Side-chain substitutions in a minibinder against a sigma 70 region 4 domain

Target, an RNA polymerase sigma factor 70 region 4 type 2 domain-containing protein from Aminobacterium sp.: MTSEPVAVIMLRIESIEEDIRRLEKKTEPVTRLIFTLREQRSPLVDLLDYRYFQQLPWDRCLELLHVSRGTFKSWRVRLIEKAARMLGFDPE

Starting binder, 76 residues: SEEEFRELVEKVYDELKELEDEADDIYVRASAVIAEMDDPQARRLRRKAKKIAALMGALKDEAKIFAKGGADDDDD

The site was a long, mostly helical surface running from target V6 to P91. The binder's first helix stretched from target F89 past K26 to R12, and its second ran back from target I13 to Y52, R76 and I80, ending in an acidic tail. All structures and binding effects described here were computed, and none was measured. Each mutant was compared with the reference, meaning the best design up to that point. Residues belong to the binder unless marked as the target's.

L8I/D75V was predicted to be tolerated. In the first helix, L8 had touched target A84, F89 and P91, whereas the branched isoleucine kept only P91. In the tail, valine lost the salt bridge to target R76 and most of the contact with target W58, while D72 gained a backbone hydrogen bond to target R69. The lost contacts seemed dispensable or compensated, and the reference stayed.

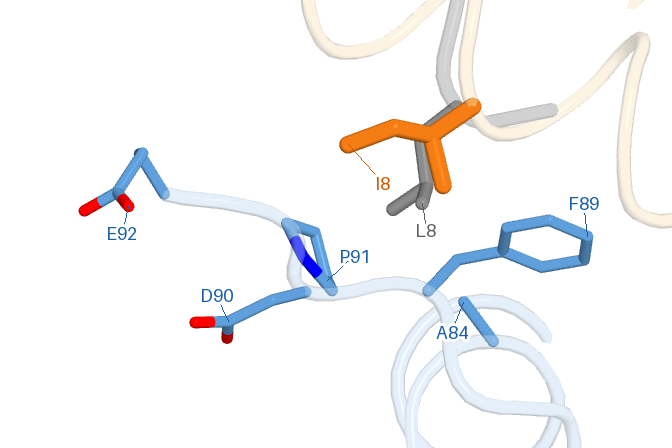
L8I near target A84, F89 and P91, with the old side chain gray, the new one orange and target residues blue. Here and below, any dashes link polar atoms that lie close in one sampled model; only those that persist from model to model count as bonds in the text.

A54M/E62G scored about level with the reference. A54 had only grazed target F53, and methionine found no lasting partner. Glycine removed much more from the second helix: a hydrogen bond to target Y52, a salt bridge to target R76, and packing against both and target I80. The glutamate apparently contributed less than its contacts suggested.

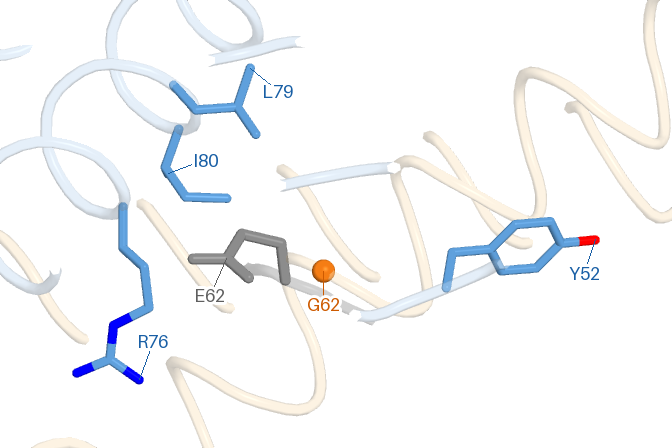
E62G with target Y52, R76, L79 and I80.

With A23I/L45I/M56F, predicted binding was weaker. I23 reached target L23, I45 kept the leucine's contacts with target I16, E17 and I20, and F56 lay against target T27 and V30 as methionine had. Nearby, however, E22, M37 and A42 lost packing against target L23, V6 and I13, respectively. The altered shapes may have disturbed how the helices sat, though no single substitution could be blamed.

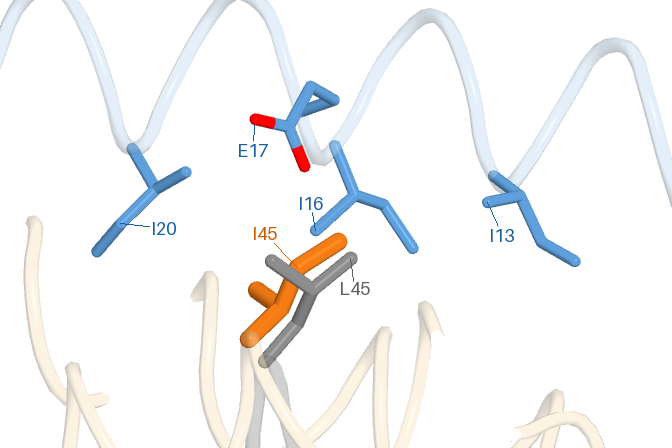
L45I with target I13, I16, E17 and I20.

L45F/D76G left predicted binding essentially unchanged. Phenylalanine added target I13 to the leucine's contacts, but Q41 lost both its contact with that residue and its hydrogen bond to target E17. The ring may simply have traded one interaction for another. Tail position 76 had no steady partner before or after.

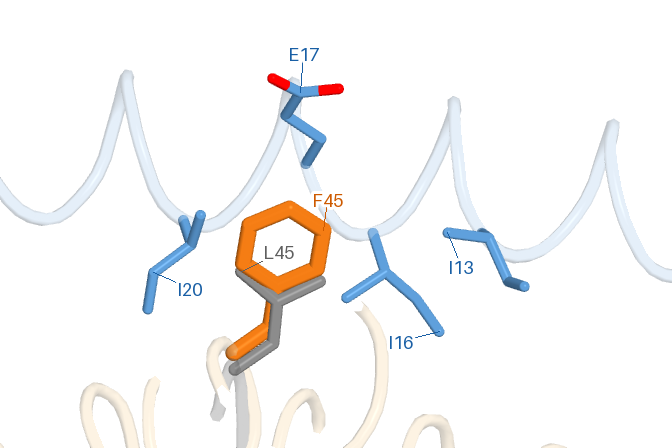
L45F beside target I13, I16, E17 and I20.

E22Q/Y27F/D61N was predicted to be tolerated. Q22 still rested on target L23 and replaced the salt bridge to target K26 with a hydrogen bond, so a neutral polar group seemed sufficient there. N61 kept the contact with target Y52, and position 27 stayed off the interface. New salt bridges from the tail to target R51 and R76 brought no net advantage.

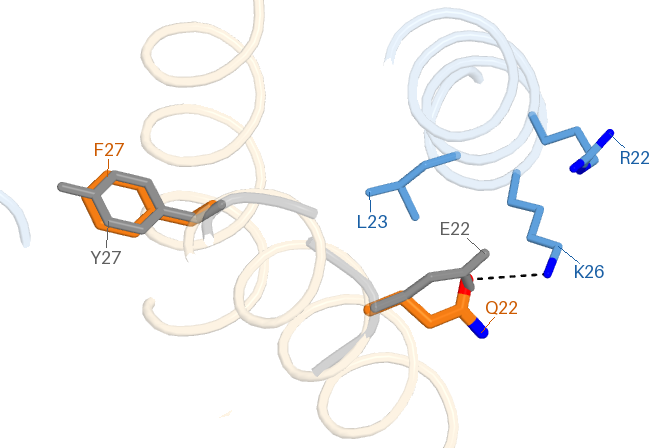
E22Q and Y27F with target R22, L23 and K26.

F5M/L19Y/I65V scored about the same as the reference. Methionine gave up the ring's packing on target V77 and E81, and the shorter V65 only brushed target R76. Midway along the first helix, Y19 added target L23 to the existing contacts with target K26 and T27. Either gains offset losses or these positions were permissive.

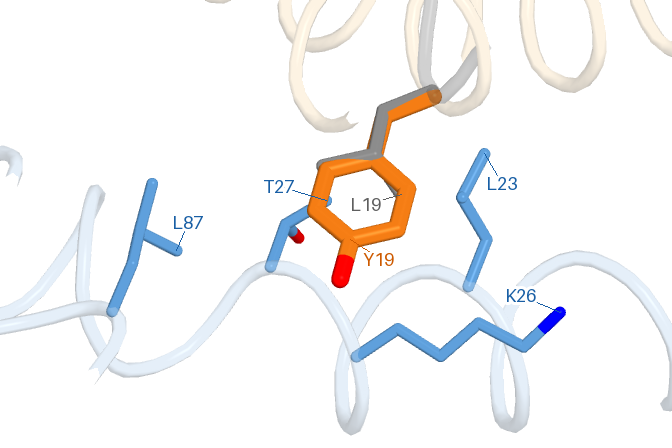
L19Y with target L23, K26, T27 and L87.

For A53K/L59I/I65E, predicted binding was again little changed. L59 had packed against target L48 and L79, and isoleucine met target I34 instead, keeping an aliphatic side chain on a hydrophobic surface. E65 made no salt bridge with target R76 and scarcely touched it. Position 53 had no steady target contact in either form, and E62 lost its hold on target Y52.

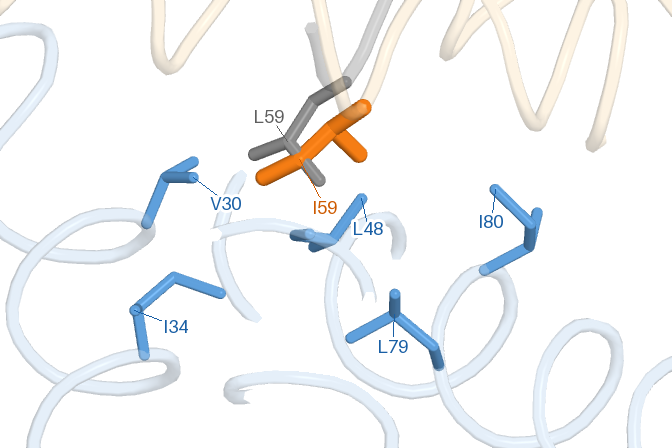
L59I among target V30, I34, L48, L79 and I80.

K48R/F66I scored far above the reference and replaced it. R48 kept the lysine's packing on target I20 and salt bridge to target E24, despite lying near the like charge of target R21. I66 touched target R76, V77 and I80, just as phenylalanine had. Elsewhere, L59 gained target I80, I52 gained target E24, and D74 paired with target R69, while L8 and L45 lost some packing. A smaller residue at 66 may have let the second helix settle better, but the largely unchanged partners did not explain so large a gain, and neither substitution was tested alone.

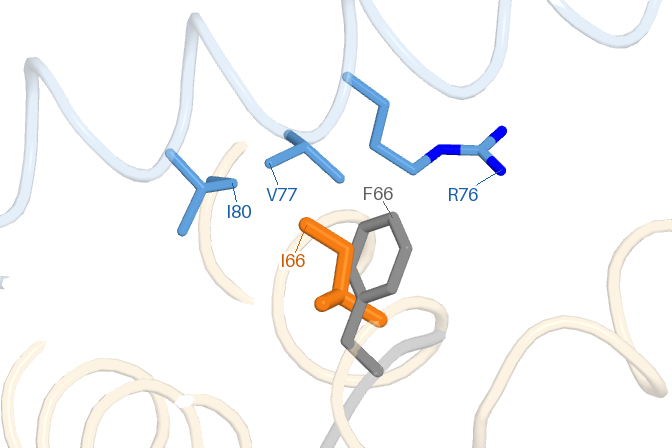
F66I against target R76, V77 and I80.

M37Y/Q41I/L55S, made on this new reference, was predicted to be damaging. In the loop between the helices, Y37 added target M10 to its contacts with target V6 and I9. However, I41 could not make the glutamine's hydrogen bond to target E17, and the small, polar S55 nearly lost contact with target I34. L59 also left target I80, and E62 left target Y52. Poorer hydrophobic packing along the second helix was a plausible cause.

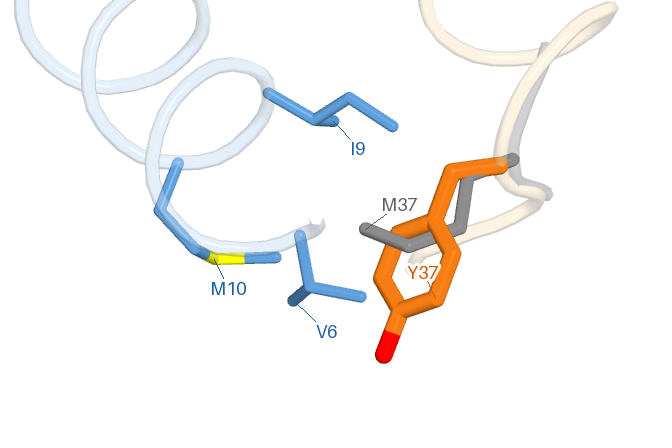
M37Y with target V6, I9 and M10.

F5Y/D73Y made little difference to predicted binding. Y5 hydrogen-bonded to target E81 in place of packing on target V77 and E81. Y73 exchanged a salt bridge to target R76 and a backbone hydrogen bond to target R69 for contact with target W58. Polar and aromatic contacts seemed roughly interchangeable at these ends of the binder.

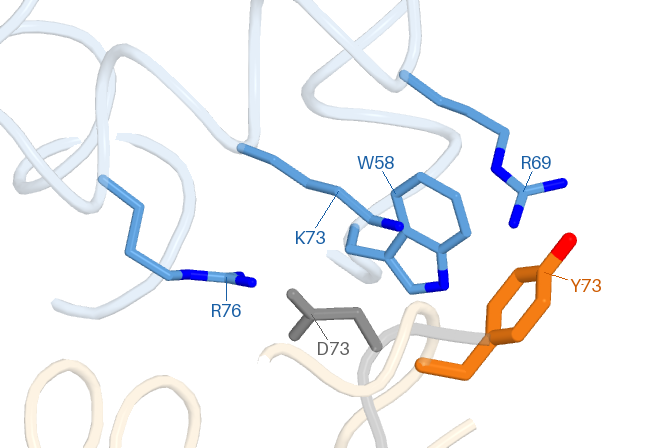
D73Y near target W58, R69, K73 and R76.

D73F/D74G/D76E was likewise predicted to be tolerated. F73 spread over target W58, R69, F72 and K73 in place of the aspartate's polar contacts. G74 lost the salt bridges to target R69 and K73, and E76 touched target W58 as aspartate had. The tail appeared adaptable, with no particular charge pair essential.

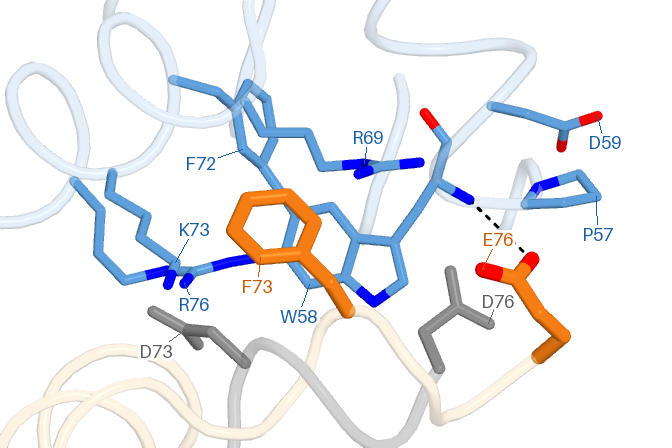
D73F and D76E with target W58, R69, F72, K73 and R76.

Predicted binding was far weaker for L59F/I66G. Phenylalanine left the leucine's patch of target L48, L79 and I80 for target V30, L33, I34 and A83. Glycine lost all steady contact with target R76, V77 and I80, and E62 lost its salt bridge to target R76. Since isoleucine at 59 had also changed partners without a net penalty, the ring's bulk, the space left at 66 and glycine's poor helix propensity were likelier causes, though they could not be separated.

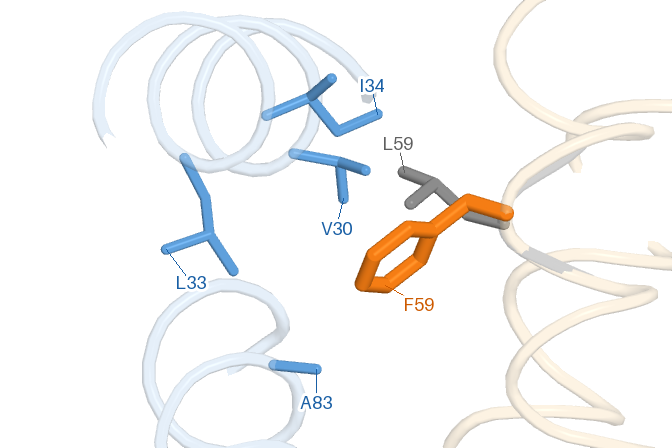
L59F with target V30, L33, I34 and A83, the old binder overlaid on the new pose.

E15W/E36R scored below the reference. In the first helix, tryptophan added target L87 to the contact with target F89, but neighboring L16 lost target L87. Arginine removed a like-charge pairing with target E4, yet only skimmed target T2, E4 and I9. V33 and M37 lost contact with target R12 and V6, respectively, so the larger side chains may have unsettled their neighbors.

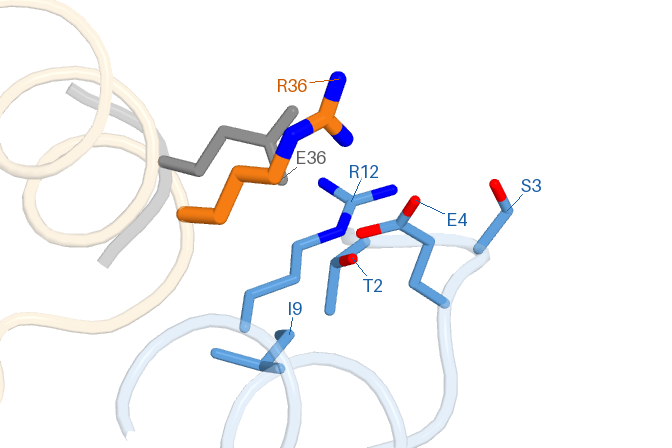
E36R near target T2, E4, I9 and R12.

V12Y/E62W/D73Q was predicted to be severely damaging. Y12 reached only the valine's partners, target A84 and F89, and nearby K11 and L16 lost target F89 and L87. W62 kept a hydrogen bond to target Y52 and extended to target L47, L48 and L79, but lost the salt bridge to target R76, while L59 lost target L48. Q73 barely reached target K73. Crowding by one or both rings seemed likely, as earlier mutants had shed the salt bridges at 62 and 73 without a net cost.

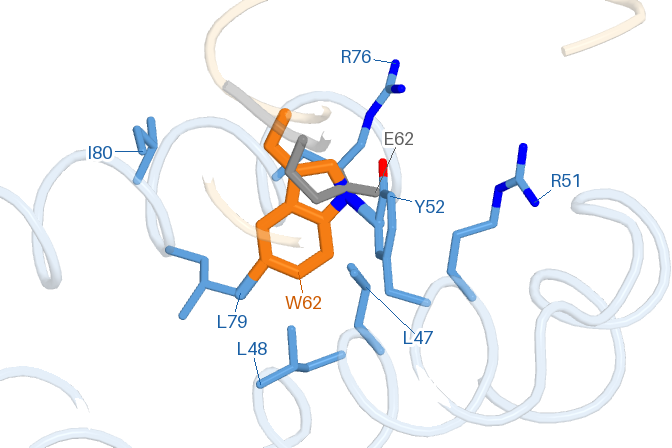
E62W among target L47, L48, Y52, R76 and L79.

L19A/A30L/E62S scored on a par with the reference. Alanine surrendered most of the packing on target K26 and T27, while L30 made firmer contact with target I16, and R29 lost its hydrogen bond to target S15. S62 retained only packing against target Y52. As with glycine, a small residue at 62 seemed acceptable.

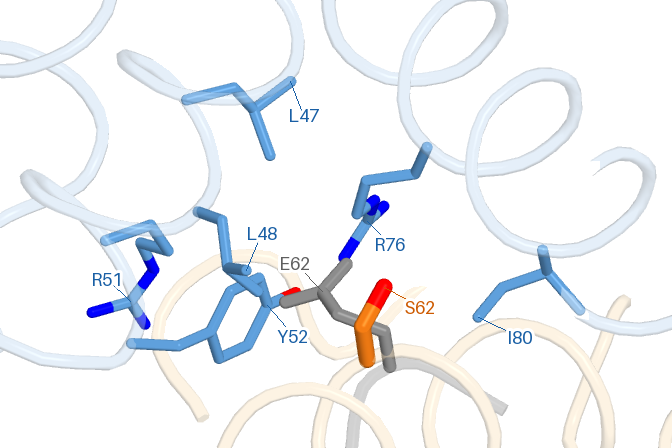
E62S with target Y52, R76 and I80.

With E15K/M37R/E62A, predicted binding was stronger, and this mutant became the reference. K15 still lay against target F89, and R37 kept target I9 but not V6, neither forming a salt bridge. A62 lost the glutamate's polar bonds yet, unlike glycine or serine, preserved packing on target Y52, R76 and I80. One turn away, A58 gained target L48 and F53. A small, helix-favoring residue may have allowed a closer fit, although the credit belonged to the three substitutions together.

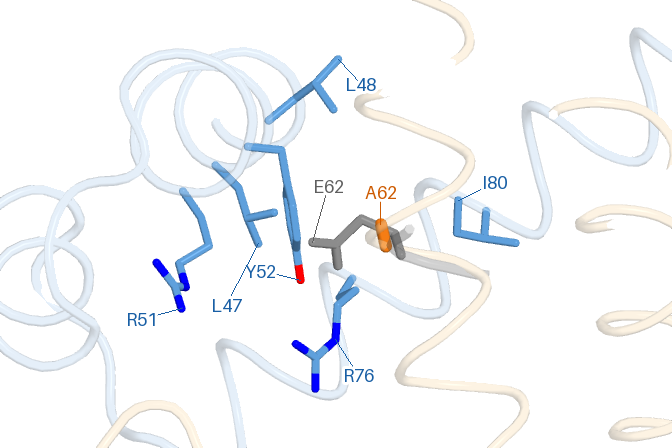
E62A with target L48, Y52, R76 and I80.

That mutant was the best design overall. It carried E15K/M37R/K48R/E62A/F66I, had a confidently modelled interface and scored far above the starting binder.

Final sequence: SEEEFRELVEKVYDKLKELEDEADDIYVRASAVIAERDDPQARRLRRRAKKIAALMGALKDAAKIIAKGGADDDDD

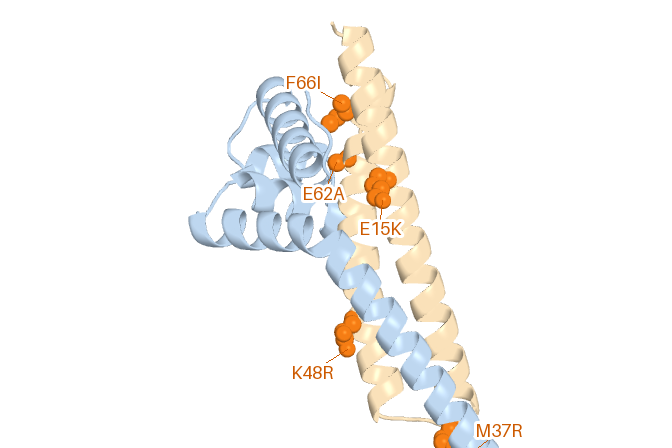
The final complex, with the target pale blue, the binder pale orange and side chains that differ from the start as orange spheres.

The predictions favored compact, nonpolar side chains along the second helix, facing target I34, L48, Y52, V77, L79 and I80. The best design used L55, A58, L59, A62 and I66 there, with I52 and M56 covering target L23, T27 and V30 between them. It paired R48 with target E24 and Q41 with target E17, and placed L45 on target I13 and I16. On the first helix, V12 and L16 met target A84, F89 and L87, while I26, R29 and V33 met the stretch from target R12 to L23, though these were mostly left untested.

Positions 5, 19, 22, 61, 65 and the tail accepted varied chemistry without a predicted gain. The substitutions to be wary of were large aromatics at 12, 15, 56, 59 or 62, and loss of the hydrophobic side chain at 55 or 66, although each appeared only alongside other changes. Overall, the predictions favored a close fit between helices over extra bulk or extra salt bridges.